# Fitting a minibinder to an MxaD family protein

The surface this minibinder covered on its target, an MxaD family protein, consisted mostly of β-strands with a few loops. It mixed tyrosines and aliphatic side chains with histidines and acidic residues.

Target sequence: METNFVKKSILINNDINNIWNYVSKITTLDWLVGQKATKFLSKKKRGIGAIRLITFDDGSDVEEYIVGWHPKKYFSYIATSGLPVDAYHATISLKQNDNSTIVTWESYLSSSGTKSEFLEFTKFLSQFYAKSLKNLKVRLDK

Starting binder, 93 residues: MFEEILDKMAEEALEVVEKGGSTKDLVKILEKYSKYFEENKSIENIKLFALFVLHRAAKKAKERGKDIYNLLELFDELLEEIEERMEEDKKLN

Structure prediction before any mutation:
């Protein structure tokens, strides 16, 4: 079993409350690179136990459960299907920085597949986080 | 070895939840298996195992058609406790 960690941050010129109000709408994912559609699989739309299904342009579906929910601080989720890894636990966190907000997207991953495929996926994931965070910044910068 | 350990820890965590246990019971699970990680281990590695145990237990409960809500809530509480200990350790160093 191999493990890895991915972490990307970006500074967004907006108040932490506004950033939280946007990212806490967990099916409004127009800022994710390649996202085609997202829907709830749960009645619950926020908080622990909310479930989303993300469909990407390549036809892949990723099912994710919210496992941590701390308004204006962070939420965390796991992917239960759709990723080429054994475990995926991610956190999107916010930190006030004067009149701006630092948004951090980090994840812990494990895989029993080949090291080469795992490293390729984590490199892709890192670029995906960085590019998606840039899209988020474009949308939310004042 | 880590797969077998994580699998055992996940099963024990599911039993804790079914019996209405607390984060103290989850900490006992982490302590029971911590000897496999104590050398060159840190509180950050305990967090890593807690995350993977959560992920494994959630998948097992889903596959069995069980409601995982209490599992998720208990682990969220545990992970916050672990984060508090990590912050305390940083201040002491």
């Amino acid at each position: 079993m191999e493990t890895n960690f991915v972490k990307k941050s970006i500074l967004i010129n907006n108040d932490i409350n506004n950033i939280w109000n946007y990212v806490s709408k967990i099916t409004t994912l127009d800022w994710l690179v390649g996202q085609k559609a997202t829907k709830f699989l749960s009645k619950k739309k926020r908080g622990i136990g909310a479930i989303r299904l993300i469909t990407f342009d390549d036809g892949s579906d990723v099912e994710e459960y919210i496992v941590g929910w701390h308004p204006k601080k962070y939420f965390s989720y796991i992917a239960t299907s759709g990723l080429p890894v054994d475990a995926y636990h991610a956190t999107i966190s916010l930190k006030q920085n004067d009149n701006s907000t630092i948004v951090t997207w980090e994840s812990y991953l494990s895989s029993s597949g080949t090291k080469s495929e795992f490293l390729e996926f984590t490199k892709f994931l890192s670029q995906f986080y960085a590019k998606s965070l840039k899209n988020l910044k474009v949308r939310l910068d004042k | 070895m880590f797969e077998e350990i994580l699998d055992k820890m996940a099963e024990e965590a599911l039993e804790v939840v079914e019996k209405g246990g607390s984060t103290k019971d989850l900490v006992k699970i982490l302590e029971k298996y911590s000897k496999y990680f104590e050398e060159n281990k840190s509180i950050e590695n305990i967090k890593l195992f807690a995350l993977f145990v959560l992920h494994r237990a959630a998948k097992k409960a889903k596959e069995r058609g069980k409601d995982i809500y209490n599992l998720l809530e208990l682990f969220d509480e545990l992970l916050e406790e672990i984060e508090e200990r990590m912050e305390e350790d940083k201040k002491l160093n």

All structures and effects on binding described here were computed, and none has been tested experimentally.

Initially, the binder's helix 3 lay across target I78, A87 and Y108, helix 4 covered target I48, V67 and H70, and helix 1 touched target M1. Each step changed the running best, at first the starting design.

## Step 1: K59H/E73D/E80K

Per the model, binding after K59H/E73D/E80K fell far below the running best. Binder E80 had hydrogen-bonded to target H70, binder E73 had rested on target I48, and binder K59 had grazed target T80 and D86. The variant could not be placed reliably, so its contacts offered no explanation.

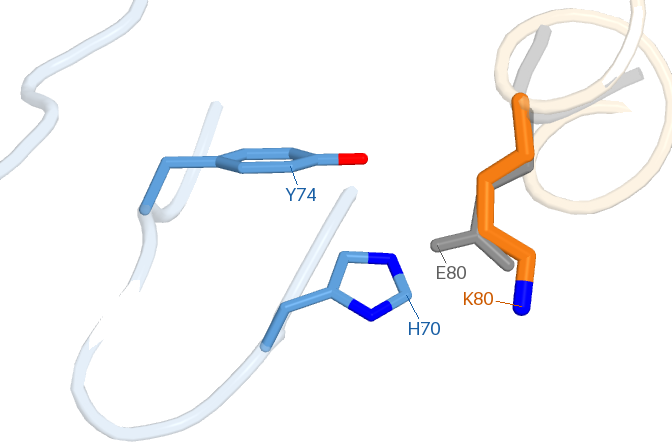
Binder E80K near target H70 and Y74, with the old side chain gray, the new one orange and target residues blue. Dashes in these pictures mark polar contacts in a single prediction; a bond that most other predictions lack is treated as absent in the text.

## Step 2: E3Q/L72F/D89E

With E3Q/L72F/D89E, the binder was predicted to grip about as well as before. Binder Q3 removed a negative charge near target D86, binder F72 added contact with target Y65, and binder position 89 stayed off the interface. Hydrogen bonds to target T80 and Y88 disappeared, perhaps offsetting any gain.

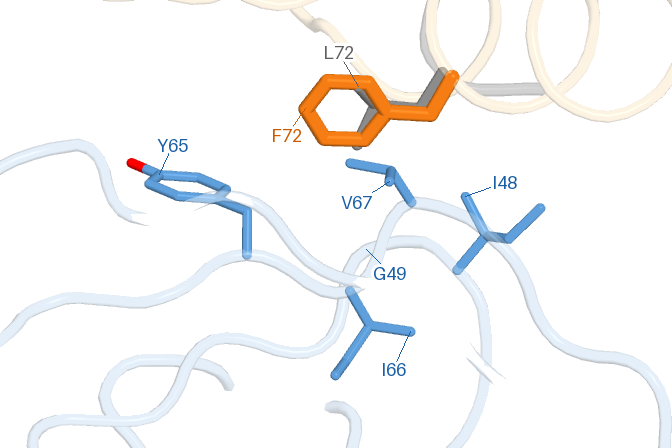
Binder L72F beside target I48, Y65 and V67.

## Step 3: E3Q

With E3Q alone, modeled binding held steady. The neutral glutamine only brushed target M1 and D86, while binder L6 slipped off target M1. Relieving the charge repulsion apparently bought little, and the starting design remained the running best.

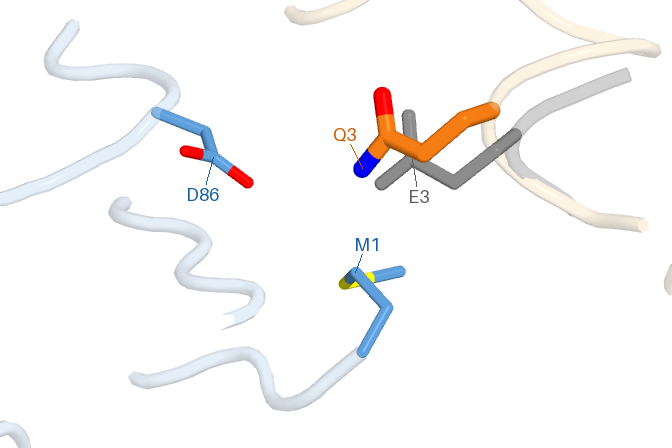
Binder E3Q near target M1 and D86.

## Step 4: I68M

Predicted affinity for the I68M variant went up. This binder loop residue lay against target Y65 before and after. Methionine is longer and more flexible than isoleucine and may have settled better on the aromatic ring, though the contacts alone did not explain the gain. M68 was carried forward.

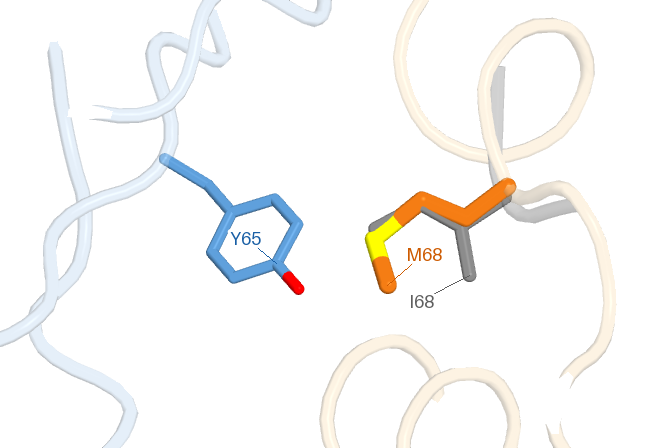
Binder I68M beside target Y65.

## Step 5: L48M/H55V/D76H

Computed binding by the L48M/H55V/D76H variant surpassed that of the running best. On helix 3, binder M48 kept target Y108 and also reached target T3. Binder V55 retained target I78 and A87 but gave up histidine's hydrogen bonds to the target backbone at A79 and Y88. Nearby, binder K59 gained one to the backbone of target D86.

On helix 4, binder H76 stayed on target I48 and traded aspartate's hydrogen bond with target H70 for contact with target G68 and Y74. Better packing may have outweighed the lost bonds, but no single change could take the credit. All three were kept.

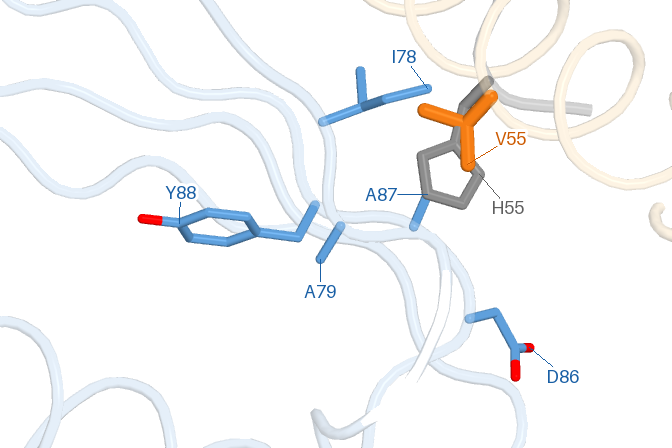
Binder H55V among target I78, A79, D86, A87 and Y88.

## Step 6: E3Q/L51M/L72F

After E3Q/L51M/L72F, modeled binding moved neither up nor down. Binder Q3 hydrogen-bonded to target D86, binder M51 kept leucine's partners, and binder F72 extended to target Y65 and I78. The extra contacts brought no evident advantage, and the changes were dropped.

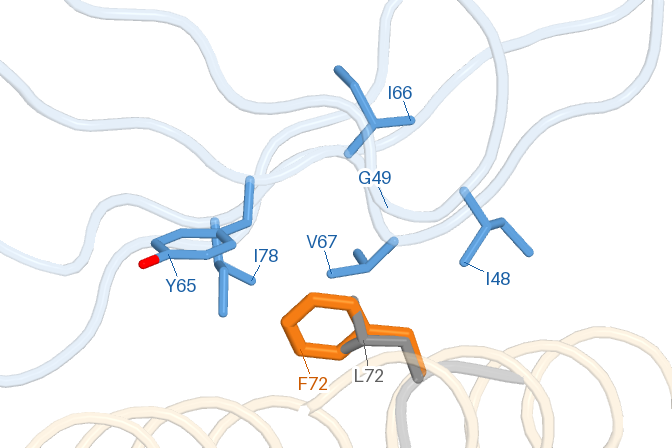
Binder L72F with target I48, Y65, V67 and I78.

## Step 7: F2Y/L51Y/F52I

With F2Y/L51Y/F52I, the binder was predicted to grip the target worse. Both new tyrosines kept their predecessors' partners. Binder F52, however, had spanned target T3, A87, Y108, L109 and S110, whereas isoleucine reached only target M1 and S110. Losing that broad ring was the likeliest cause, although F52I was never tried alone.

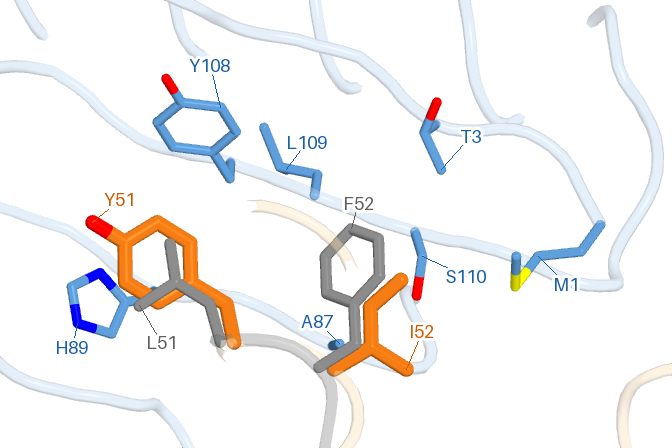
Binder F52I and L51Y with target M1, T3, A87, H89, Y108 and S110.

## Step 8: L51M

With L51M, computed binding held steady. Methionine sat against target H89 and Y108 just as leucine had, suggesting that either hydrophobic side chain suited these rings. Leucine stayed.

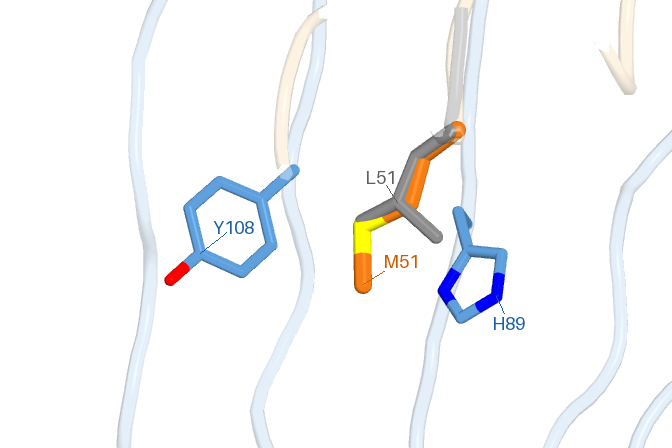
Binder L51M beside target H89 and Y108.

## Step 9: E3Q

Predicted affinity for E3Q, now tried on the step 5 design, stayed the same. A hydrogen bond to target D86 replaced the like-charge pairing, but may have been worth little in competition with water. The change was not kept.

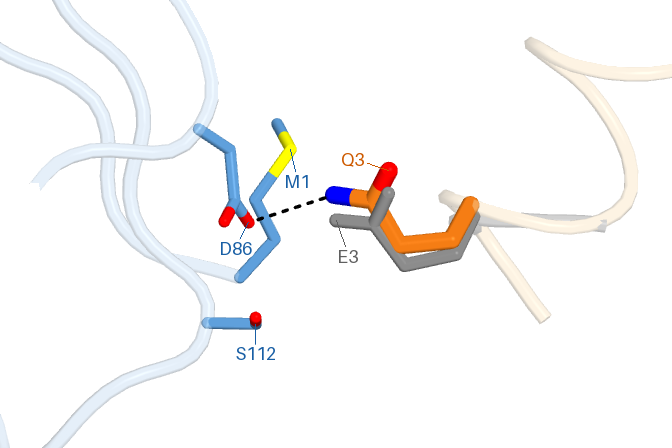
Binder E3Q near target M1, D86 and S112.

## Step 10: F2K/L6I/I46T

Modeled binding by the F2K/L6I/I46T variant resembled that of the running best. Binder K2 still touched target M1, binder I6 lost that contact, and binder position 46 had no lasting partner either way. Helix 1's hold on the target's first residue seemed to matter little.

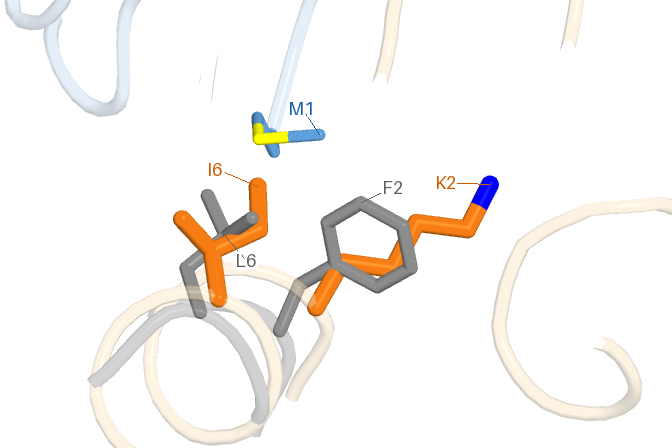
Binder F2K and L6I near target M1.

## Step 11: A58S/L72A/E73L

Per the model, A58S/L72A/E73L left binding where it was. Binder position 58 still only grazed target I78. The small binder A72 kept target V67 but lost target I48, which binder L73 touched as glutamate had. That leucine, or a new hydrogen bond from the backbone of binder Y69 to target Y65, may have compensated.

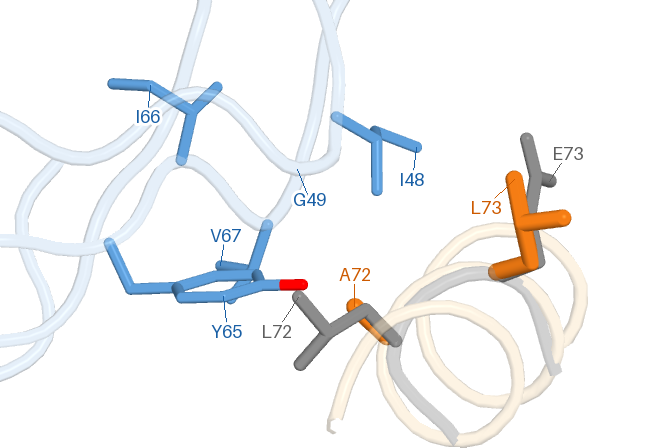
Binder L72A and E73L beside target I48, Y65 and V67.

## Step 12: E3W/L6M/K62L

With E3W/L6M/K62L, the binder's predicted grip was about the same. Binder W3 leaned on target M1 and S112, while binder M6 lost touch with the target. Binder L62 exchanged lysine's salt bridge to target E63 for contact with target T80, so that bridge appeared dispensable, at least in this combination.

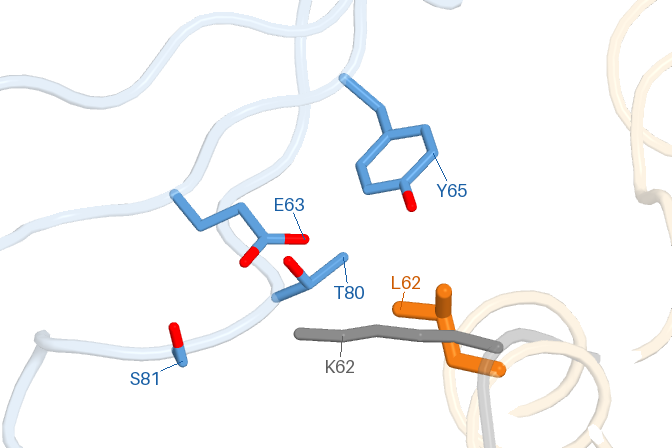
Binder K62L near target E63, Y65, T80 and S81.

## Step 13: E44H/K47W/L54V

With E44H/K47W/L54V, computed binding weakened sharply. In the running best, binder E44 hydrogen-bonded to target Y108 and binder K47 lay against it. Histidine lost that bond, and although tryptophan touched target H89 and Y108, binder L51 and F52 both came away from the tyrosine.

The shorter binder V54 also lost target V67. Disrupted packing around target Y108 was a plausible cause, but the changes were not separated.

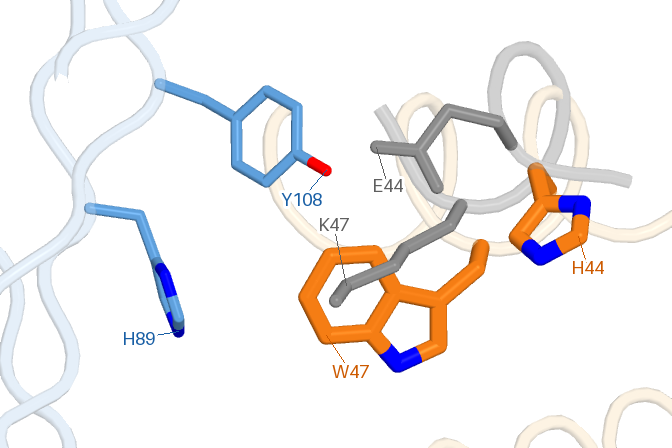
Binder K47W and E44H near target H89 and Y108.

## Step 14: V55Y/L72I/H76D

Predicted affinity for the V55Y/L72I/H76D variant dropped steeply. Binder Y55 hydrogen-bonded to the target backbone at A79 and D86, while binder K59 lost its bond to the latter. Binder I72 kept leucine's partners. Binder D76 returned to target H70, and binder E80 lost its hydrogen bond to target Y74. The tyrosine's bulk, the loss of binder H76, or both could have been responsible.

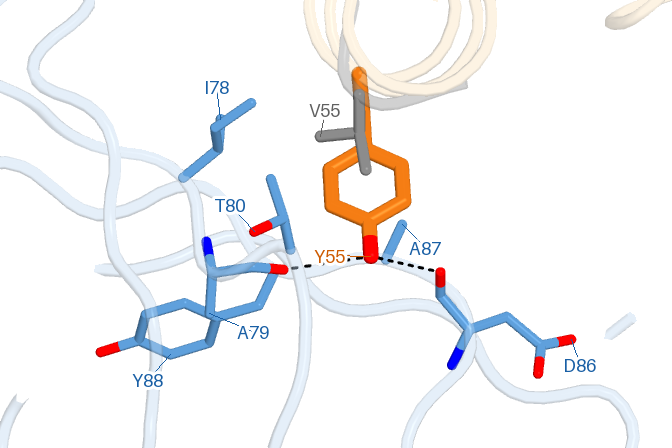
Binder V55Y among target I78, A79, D86, A87 and Y88.

## Step 15: S22T

Modeled binding by the S22T variant was close to that of the running best, still the step 5 design. Neither serine nor threonine in this binder loop made lasting contact with the target.

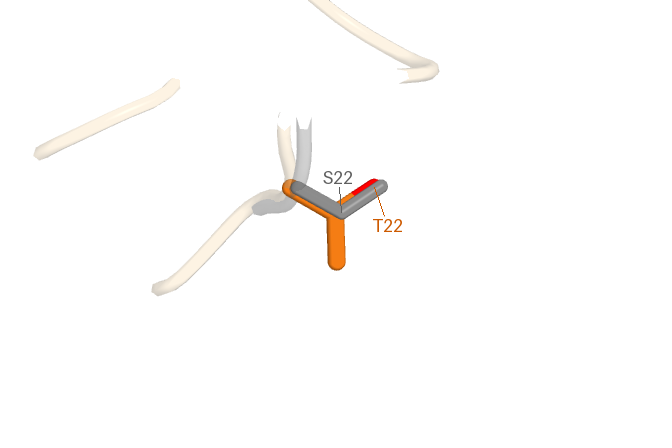
Binder S22T, with no target residue close enough to draw.

## Step 16: N40D

After N40D, predicted binding neither rose nor fell. This binder loop position stayed off the interface, so the new negative charge presumably had little to act on.

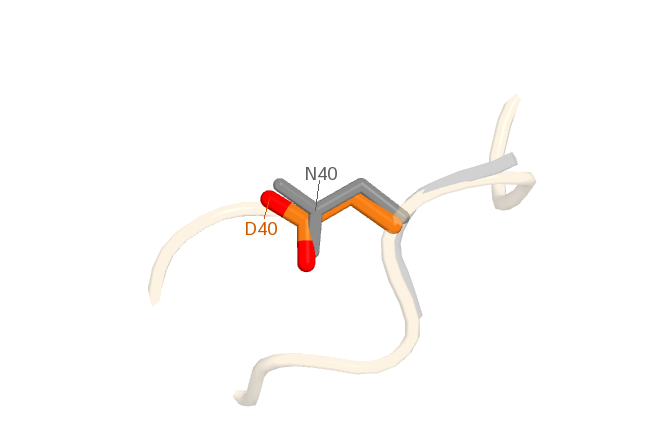
Binder N40D, with no target residue near enough to show.

## Step 17: L72F

With L72F alone, the binder gripped about equally well in the model. The ring kept target I48 and V67 and added target Y65 and I78, while binder K62 gained a hydrogen bond to target T80. This patch seemed to accept extra bulk without rewarding it.

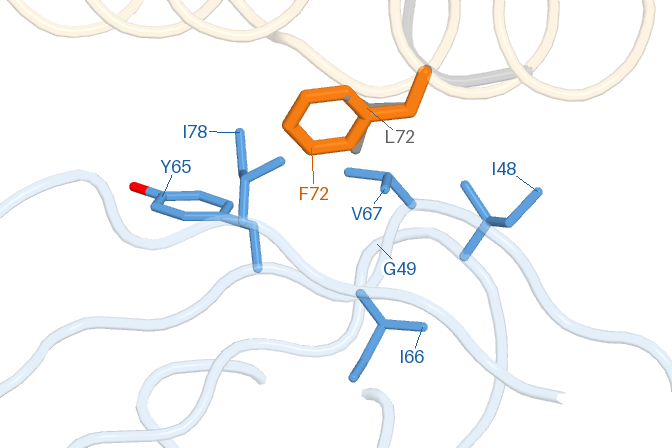
Binder L72F beside target I48, Y65, V67 and I78.

## Step 18: V55F

With V55F, computed binding weakened. Phenylalanine kept target I78 and A87 and reached target D86. Although new hydrogen bonds formed to target T80, binder K47 left target Y108, and binder K59 again lost its bond to the backbone of target D86. As in step 14, a large ring here may have crowded its neighbors.

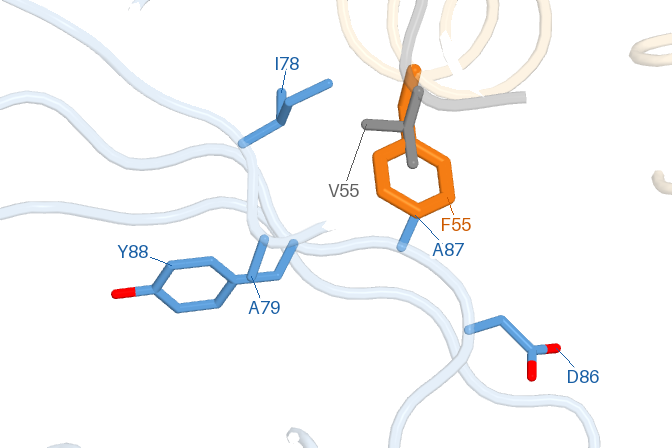
Binder V55F among target I78, A79, D86, A87 and Y88.

## What this target wants from a binder

The best design overall came from step 5 and carried L48M/H55V/I68M/D76H. It was predicted to bind far better than the start, with a confidently modeled interface.

Final sequence: MFEEILDKMAEEALEVVEKGGSTKDLVKILEKYSKYFEENKSIENIKMFALFVLVRAAKKAKERGKDMYNLLELFHELLEEIEERMEEDKKLN

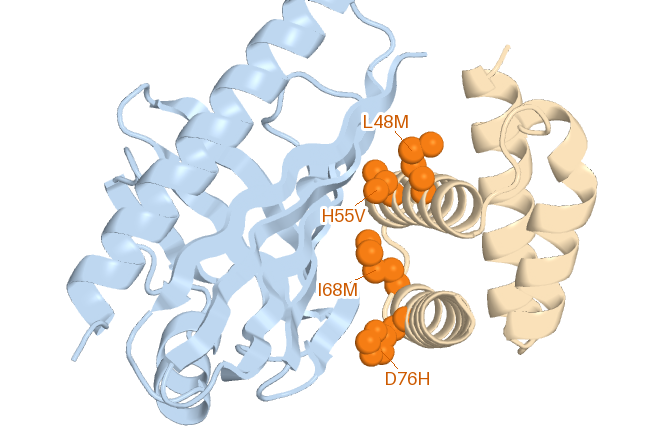
The final complex, with the target pale blue, the binder pale orange and the side chains of L48M/H55V/I68M/D76H as orange spheres.

The predictions favored a binder whose helix 3 surrounded target Y108, with a broad aromatic at 52, hydrophobic side chains at 48 and 51, lysine at 47 and a hydrogen-bonding glutamate at 44. Further along, they favored binder L54 on target V67 and a compact valine at 55 over target I78 and A87, with binder K59 reaching the backbone of target D86.

Methionine at binder 68, against target Y65, was the only change that improved predicted binding alone. Binder H76, on target G68 and Y74, was favored as part of a set with binder M48 and V55. Helix 1 and binder position 72 tolerated varied side chains.

The predictions argued against phenylalanine or tyrosine at binder 55. Less certainly, because the changes came in groups, they also disfavored removing the ring of binder F52, disturbing the packing around target Y108, and combining K59H/E73D/E80K. Added contacts alone were a poor guide to predicted affinity.